Editing an antibody against chorismate mutase

The target, a chorismate mutase from Rhodospirillaceae: MTRPNTVSSYPAAKTARRCADMSEIRTEIDRLDRLIVPLLAERLNYVGQAAAYKPNRAEVVVHWRIEDVVTKVRALAVTENADPDTVERIYRGLIDASIAWEGRNYDRTRNDHR

The starting antibody Fv: VH: QVQLQESGPGLVKPSETLSLTCTVSGGSISSEDYGWGWIRQPPGKGLEWIGSIYHDGRTFYNPSLKSRVTISVDTSKNQFSLKMNSMTAADTAVYYCARLGFVPSDSYPFYASEYFDYWGQGTLVTVSS VL: QSALTQPPSVSGAPGQRVAISCTGSSAIFEVIGSFHWYQQLPRTAPKLLIYGNNKRPSGVPDRFSGSQSGTSASLVITGLQPEDEADYFCQSDYISYSPYVFGTGTKVTVL

In silico complex, binder last:
Amino acid sequence: MTRPNTVSSYPAAKTARRCADMSEIRTEIDRLDRLIVPLLAERLNYVGQAAAYKPNRAEVVVHWRIEDVVTKVRALAVTENADPDTVERIYRGLIDASIAWEGRNYDRTRNDHR
Amino acid sequence: QVQLQESGPGLVKPSETLSLTCTVSGGSISSEDYGWGWIRQPPGKGLEWIGSIYHDGRTFYNPSLKSRVTISVDTSKNQFSLKMNSMTAADTAVYYCARLGFVPSDSYPFYASEYFDYWGQGTLVTVSS
Amino acid sequence: QSALTQPPSVSGAPGQRVAISCTGSSAIFEVIGSFHWYQQLPRTAPKLLIYGNNKRPSGVPDRFSGSQSGTSASLVITGLQPEDEADYFCQSDYISYSPYVFGTGTKVTVL
Repeated sequence: MTRPNTVSSYPAAKTARRCADMSEIRTEIDRLDRLIVPLLAERLNYVGQAAAYKPNRAEVVVHWRIEDVVTKVRALAVTENADPDTVERIYRGLIDASIAWEGRNYDRTRNDHR
Repeated sequence: QVQLQESGPGLVKPSETLSLTCTVSGGSISSEDYGWGWIRQPPGKGLEWIGSIYHDGRTFYNPSLKSRVTISVDTSKNQFSLKMNSMTAADTAVYYCARLGFVPSDSYPFYASEYFDYWGQGTLVTVSS
Repeated sequence: QSALTQPPSVSGAPGQRVAISCTGSSAIFEVIGSFHWYQQLPRTAPKLLIYGNNKRPSGVPDRFSGSQSGTSASLVITGLQPEDEADYFCQSDYISYSPYVFGTGTKVTVL
């Protein structure tokens, strides 16, 4: 199942195999989702732990620090033979959801100390 | 009290590069408490952020303009500058420099909400064919 | 990509109350920062009026007040004065995306 294609704009990722049919594709995606979700849960836990701390000006995240994260994940995407524009778009959504989660945890922690 | 003043040419030919300088007085451009930005306003229209620069030289640009904008700082002169390549008639506007302040966001207090607390008086830049 | 929508104009008689809305697009982004407001008198530069939703810089009268609810904000002027006739712009940031977005602007007319 290997045939070079000059119209391929997306080289294969370093670790992906070629699949023979949609059933194999779905199986590989399901396997990856079982790996990804625990990592997201762990990442969200660390984001949520910030809710126990009182913010101050010296520790407030200015926007350029978010752009540093985006720069790092774009470089990782290139290293992994993935489209960095696509990876950035996914990661900005992840950051947005994570900040919303962090805000809810901050409110809960503040109210619990009452 | 901090004051900001724009300087540069008021007339630029199409396809050429705009170069503006903002001189800061009454405060230090190197202060870790502030950033510095450029905003423009086409005649009779709204405000558009162009880009910003922070005390450590990190820059940050409006994605729609990023390919043709450069902002730099000269700490020895207490100035920051804007260069914008490939000017067109659509770039005719009043150009403002401003100081960028930070406050914890009410809803997301670990993240800054960022605002422009002092503005220069503005300089009109006309792109004339 | 993202915009803050304001009514093009509002009007009121001297002494009255006016309110200006500022509505963010919620279609793509969940997280928006606090809102800031600028007053622009005719042929002048914008001037900071309200920052951090509801904080007034020194010299801004307490008849100006602001608030945020979700992705929307409101500026309220009570006791409207003739000198309040100006353009008013909101501004915020989508923390995870484009940081600084200005509202479309509202002209306040004092009748």

The site is mostly helical, spanning target residues A50 to D68 and R92 to Y106, with loop positions that include P55 and V60 to V62. The heavy chain (HC) reaches both stretches through CDR-H3, while CDR-H2 lies by W64, E67 and D68. The light chain (LC) gathers around D96 and H63. Antibody residues always carry HC or LC and are numbered sequentially along each chain; all others belong to the target.

Every structure and every effect on binding here comes from computation, not measurement. Each variant is built on, and compared with, the best design so far, called the reference.

1. Q: HC Y111 in CDR-H3 packs against V61, I66, I99 and E102, and hydrogen bonds to E102. LC S96 in CDR-L3 lies against I95 and D96, with hydrogen bonds to R92 and D96. What do HC Y111Q and LC S96R do? A: The variant is a far poorer predicted binder, with no reliable placement on the target. Removing a ring from a largely nonpolar patch could be responsible, as could crowding a long cation in beside R92.

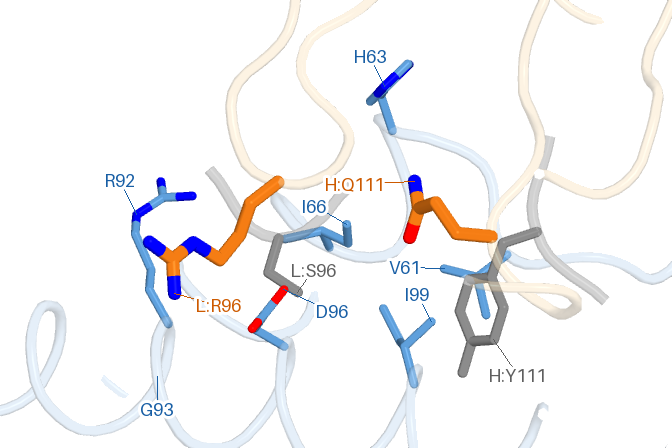
HC Y111Q and LC S96R near target V61, I66, R92, D96 and I99, with old side chains gray, new ones orange and target residues blue. In every panel, a dashed line is a polar contact in that particular model; some don't hold up in repeat predictions, and the text doesn't count them.

2. Q: HC R58 in CDR-H2 rests on W64 and forms a salt bridge with D68. HC F110 contacts A50, A51, P55, E102 and Y106, its backbone bonding to V61, while LC F29 in CDR-L1 grazes D96. How do HC R58E, HC F110M and LC F29K fare? A: The calculation strongly disfavors them, and the binding geometry becomes uncertain. Glutamate would face a like charge at D68, and methionine lacks the flat ring, but the effects cannot be separated.

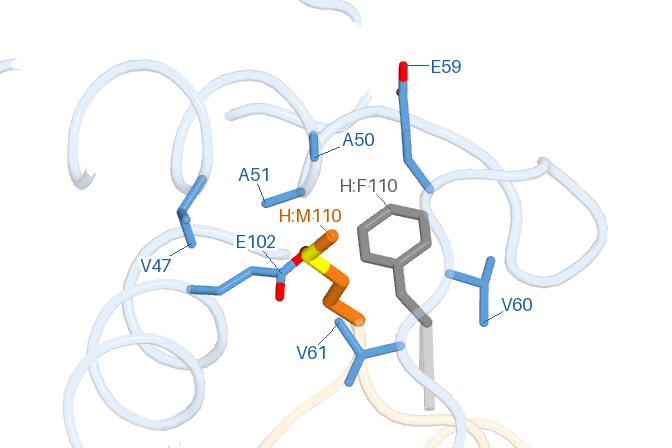
HC F110M among target A50, A51, V61 and E102.

3. Q: Next to HC Y111 and its patch around I66, HC A112 touches V62 and pairs its backbone with V61. What follows from HC Y111I with HC A112I? A: The modelled interaction gets weaker, and no dependable pose emerges. Hydrophobicity alone seems insufficient: branched side chains may fit poorly where the backbones come so close.

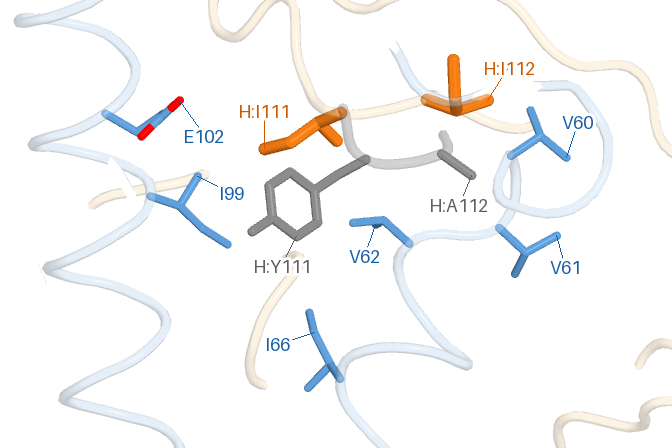
HC Y111I and HC A112I beside target V61, V62, I66 and I99.

4. Q: LC V31 in CDR-L1 sits against D96, I99 and A100, with a backbone hydrogen bond to D96. LC Y97 packs on R92 and D96 and bonds to the G93 backbone. What about LC V31Y and LC Y97R? A: These edits are expected to hurt. The new tyrosine loses I99 and the backbone bond, while the arginine only brushes R92. Bulk may displace CDR-L1, and arginine is an awkward neighbor for another arginine.

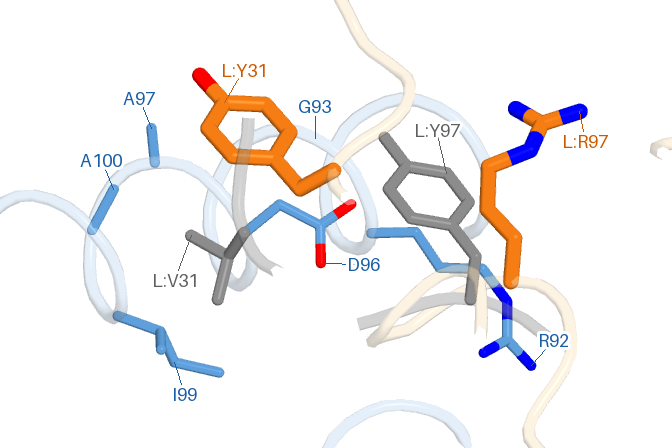
LC V31Y and LC Y97R with target R92, G93, D96, I99 and A100.

5. Q: HC F102 in CDR-H3 leans on V62, and HC Y111 offers its hydroxyl to E102. What happens with HC F102T and HC Y111F? A: Predicted binding falls sharply, leaving no trustworthy model of the complex. Keeping a ring at HC 111 is not enough here. The missing hydroxyl, reduced cover over V62, or both may be the cause.

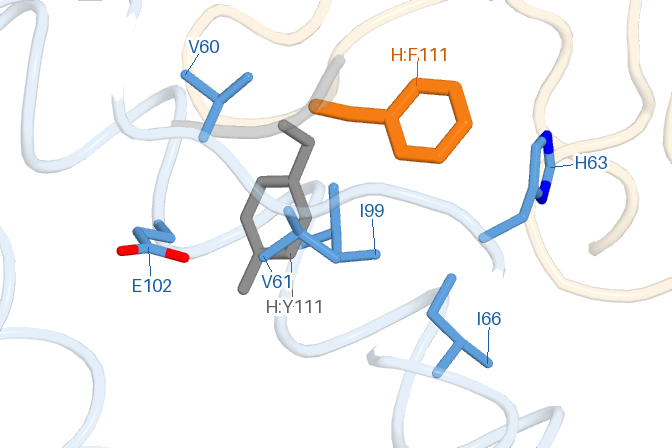
HC Y111F near target V61, I66, I99 and E102.

6. Q: HC P109 touches Y106, and HC F110 lies among A50, P55 and E102. How does the loop respond to HC P109W and HC F110T? A: This is a much poorer predicted binder, whose position is unresolved. Proline probably helps shape the loop, and threonine cannot fill the space of a phenyl ring.

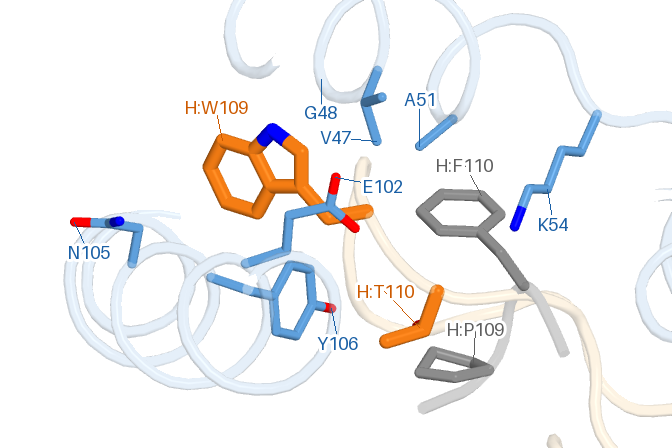
HC P109W and HC F110T near target A51, E102 and Y106.

7. Q: HC F60 in CDR-H2 contacts E67, HC Y108 lies over I99 and G103, and LC S96 bonds to R92 and D96. What comes of HC F60L, HC Y108F and LC S96A? A: The calculation favors this variant, and it becomes the reference. The leucine adds H63 to its contacts, as does LC Y100, and the phenylalanine keeps I99 and G103. The alanine retains its packing and backbone bond to R92 but gives up the bond to D96. Both deleted hydroxyls look dispensable, though no single edit can claim the gain.

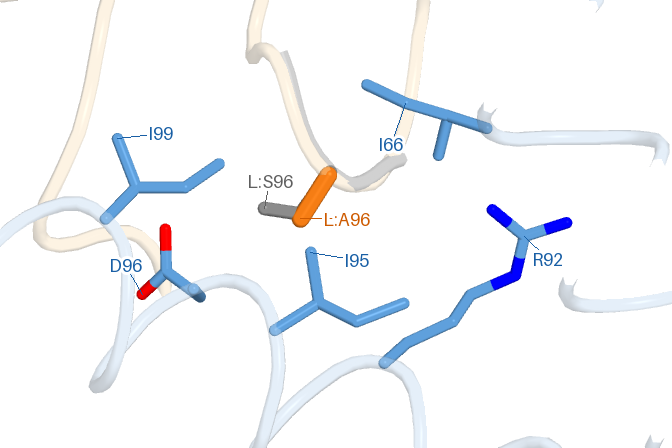
LC S96A beside target R92, I95 and D96.

8. Q: HC E114 in CDR-H3 hydrogen bonds to the H63 backbone, LC D93 in CDR-L3 also bonds to H63, and LC V31 nestles against D96, I99 and A100. What is the effect of HC E114I, LC V31Y and LC D93N? A: The modelled interaction becomes much weaker. Those bonds to H63 disappear, the tyrosine scarcely reaches D96, and HC D33 loses a salt bridge with R57. Isoleucine has no side-chain acceptor to replace glutamate, and tyrosine again seems oversized.

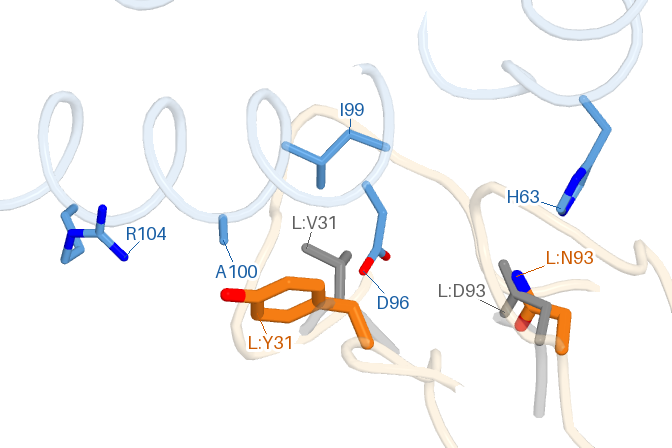
LC V31Y and LC D93N with target H63, D96, I99 and A100.

9. Q: HC P109 now touches P55 as well as Y106, and LC V31 still covers I99 and A100. How do HC P109M and LC V31H compare? A: They are expected to hurt considerably. Methionine keeps only Y106. Histidine hydrogen bonds to D96 but abandons I99 and A100, and nearby HC F108 and HC F110 lose packing. The new bond apparently cannot repay the loss of fit.

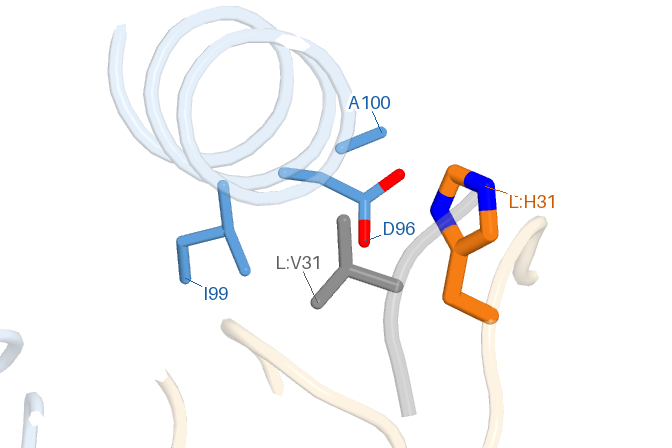
LC V31H near target D96, I99 and A100.

10. Q: In the reference, HC F110 packs on A50, Y53 and P55, and LC A96 on I95 and D96. What if HC F110G is paired with the reversion LC A96S? A: The result is a poorer predicted binder. Glycine preserves the backbone bond to V61 but none of the ring's packing, while serine makes the same contacts as alanine. The vacated space is the likelier cause.

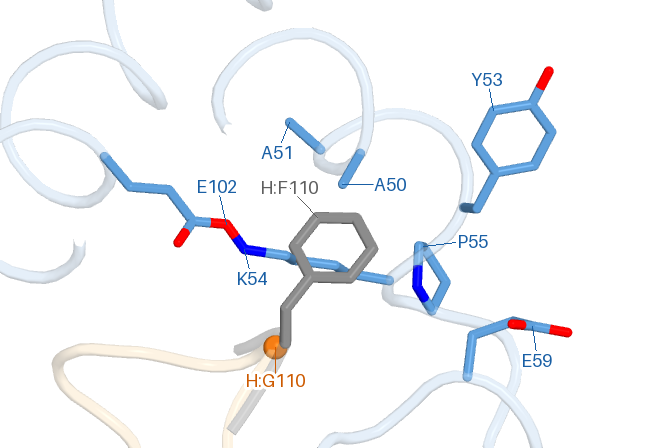
HC F110G among target A50, Y53 and P55.

11. Q: HC F102 touches V62. LC E30 in CDR-L1 contacts A100 and bonds through its backbone to D96, with its charge close to that aspartate. What do HC F102Y and LC E30A bring? A: The modelled interaction gets stronger, and both edits join the reference. Tyrosine hydrogen bonds to R57 and packs on R57, V60 and V62; alanine makes only a glancing contact with D96. Broader contact and relief of charge repulsion could each contribute.

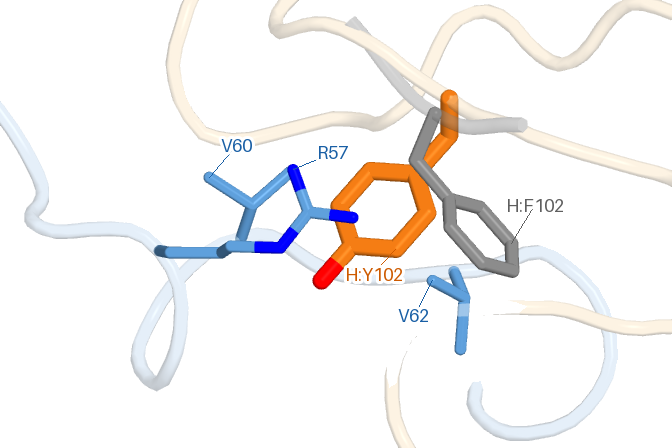
HC F102Y with target R57, V60 and V62.

12. Q: HC Y54 in CDR-H2 rests on W64, HC D106 in CDR-H3 skims Y106, and LC Y97 lies against R92 and D96. Where do HC Y54Q, HC D106S and LC Y97Q lead? A: The variant is disfavored by the calculation. HC Q54 still touches W64 and HC S106 changes little. LC Q97 trades its packing for a hydrogen bond to D96, and HC Y102 loses its bond to R57. Glutamine probably covers these surfaces less well than a ring.

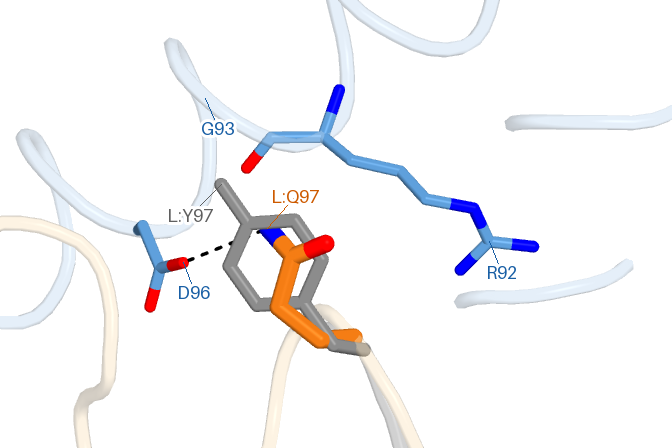
LC Y97Q beside target R92, G93 and D96.

13. Q: HC G101 in CDR-H3 has no lasting contact with the target, and LC F29 only grazes D96. What changes with HC G101W and LC F29K? A: This is a better predicted binder and the new reference. Tryptophan packs on R57, and HC Y102 gains a bond to that residue's backbone, although HC D33 lets go of R57 and LC D93 loses its bond to H63. Aromatic contact with arginine is a plausible reason. The lysine remains at the margin, but its charge may suit nearby D96.

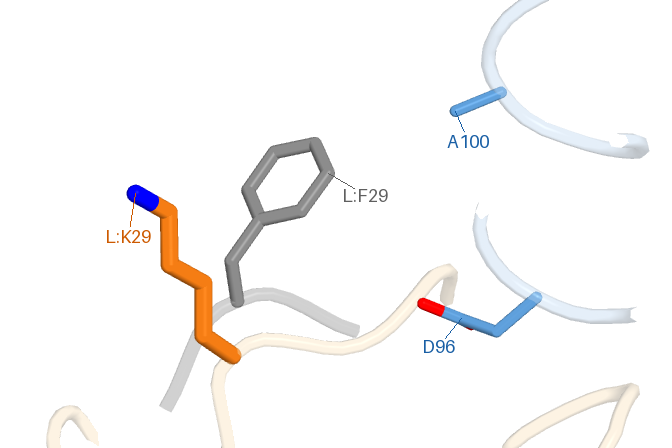
LC F29K near target D96 and A100.

14. Q: LC V31 packs on I99 and A100, with a backbone bond to D96. LC I95 in CDR-L3 touches I99 and bonds through its backbone to H63. What do LC V31I and LC I95D do? A: They greatly weaken the modelled interaction. The isoleucine makes no stable contact, and the aspartate loses I99 and H63 while sitting close to D96. Repulsion likely contributes, and even slight extra bulk at LC 31 may be unwelcome.

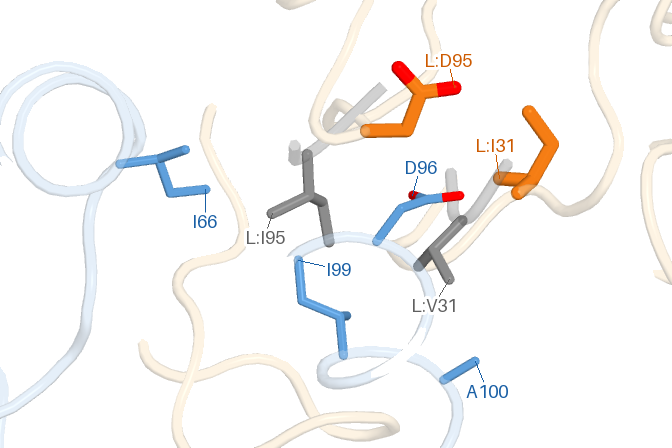
LC V31I and LC I95D with target I66, D96, I99 and A100.

The best design overall is variant 13: VH: QVQLQESGPGLVKPSETLSLTCTVSGGSISSEDYGWGWIRQPPGKGLEWIGSIYHDGRTLYNPSLKSRVTISVDTSKNQFSLKMNSMTAADTAVYYCARLWYVPSDSFPFYASEYFDYWGQGTLVTVSS VL: QSALTQPPSVSGAPGQRVAISCTGSSAIKAVIGSFHWYQQLPRTAPKLLIYGNNKRPSGVPDRFSGSQSGTSASLVITGLQPEDEADYFCQSDYIAYSPYVFGTGTKVTVL

It carries HC F60L, HC G101W, HC F102Y, HC Y108F, LC F29K, LC E30A and LC S96A. It is a far better predicted binder than the start, with a confidently modelled interface.

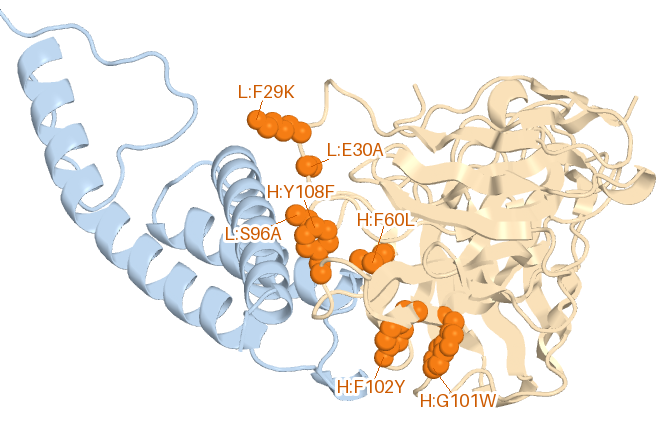
The final complex, with the target pale blue, the antibody pale orange and side chains that differ from the start as orange spheres.

What does this target want? Edits came in groups, so preferences at single positions are inferences. The predictions favor an aromatic CDR-H3: HC W101 and HC Y102 against R57, HC F108 over I99 and G103, HC F110 by A50 and P55, and HC Y111 across V61, I66 and I99. They also favor keeping HC P109 and a small HC A112, whose backbone pairs with V61.

Around H63, W64 and D68, the favored design keeps HC Y54 and leucine at HC 60 for packing, HC R58 for its salt bridge, and HC E114 as a hydrogen bond acceptor. Near D96 and I99, it uses nonpolar LC V31, LC I95 and LC A96, with a ring at LC 97.

The predictions argue against acidic side chains beside D96, anything larger than valine at LC 31, arginine next to R92, and trading good packing for an isolated hydrogen bond.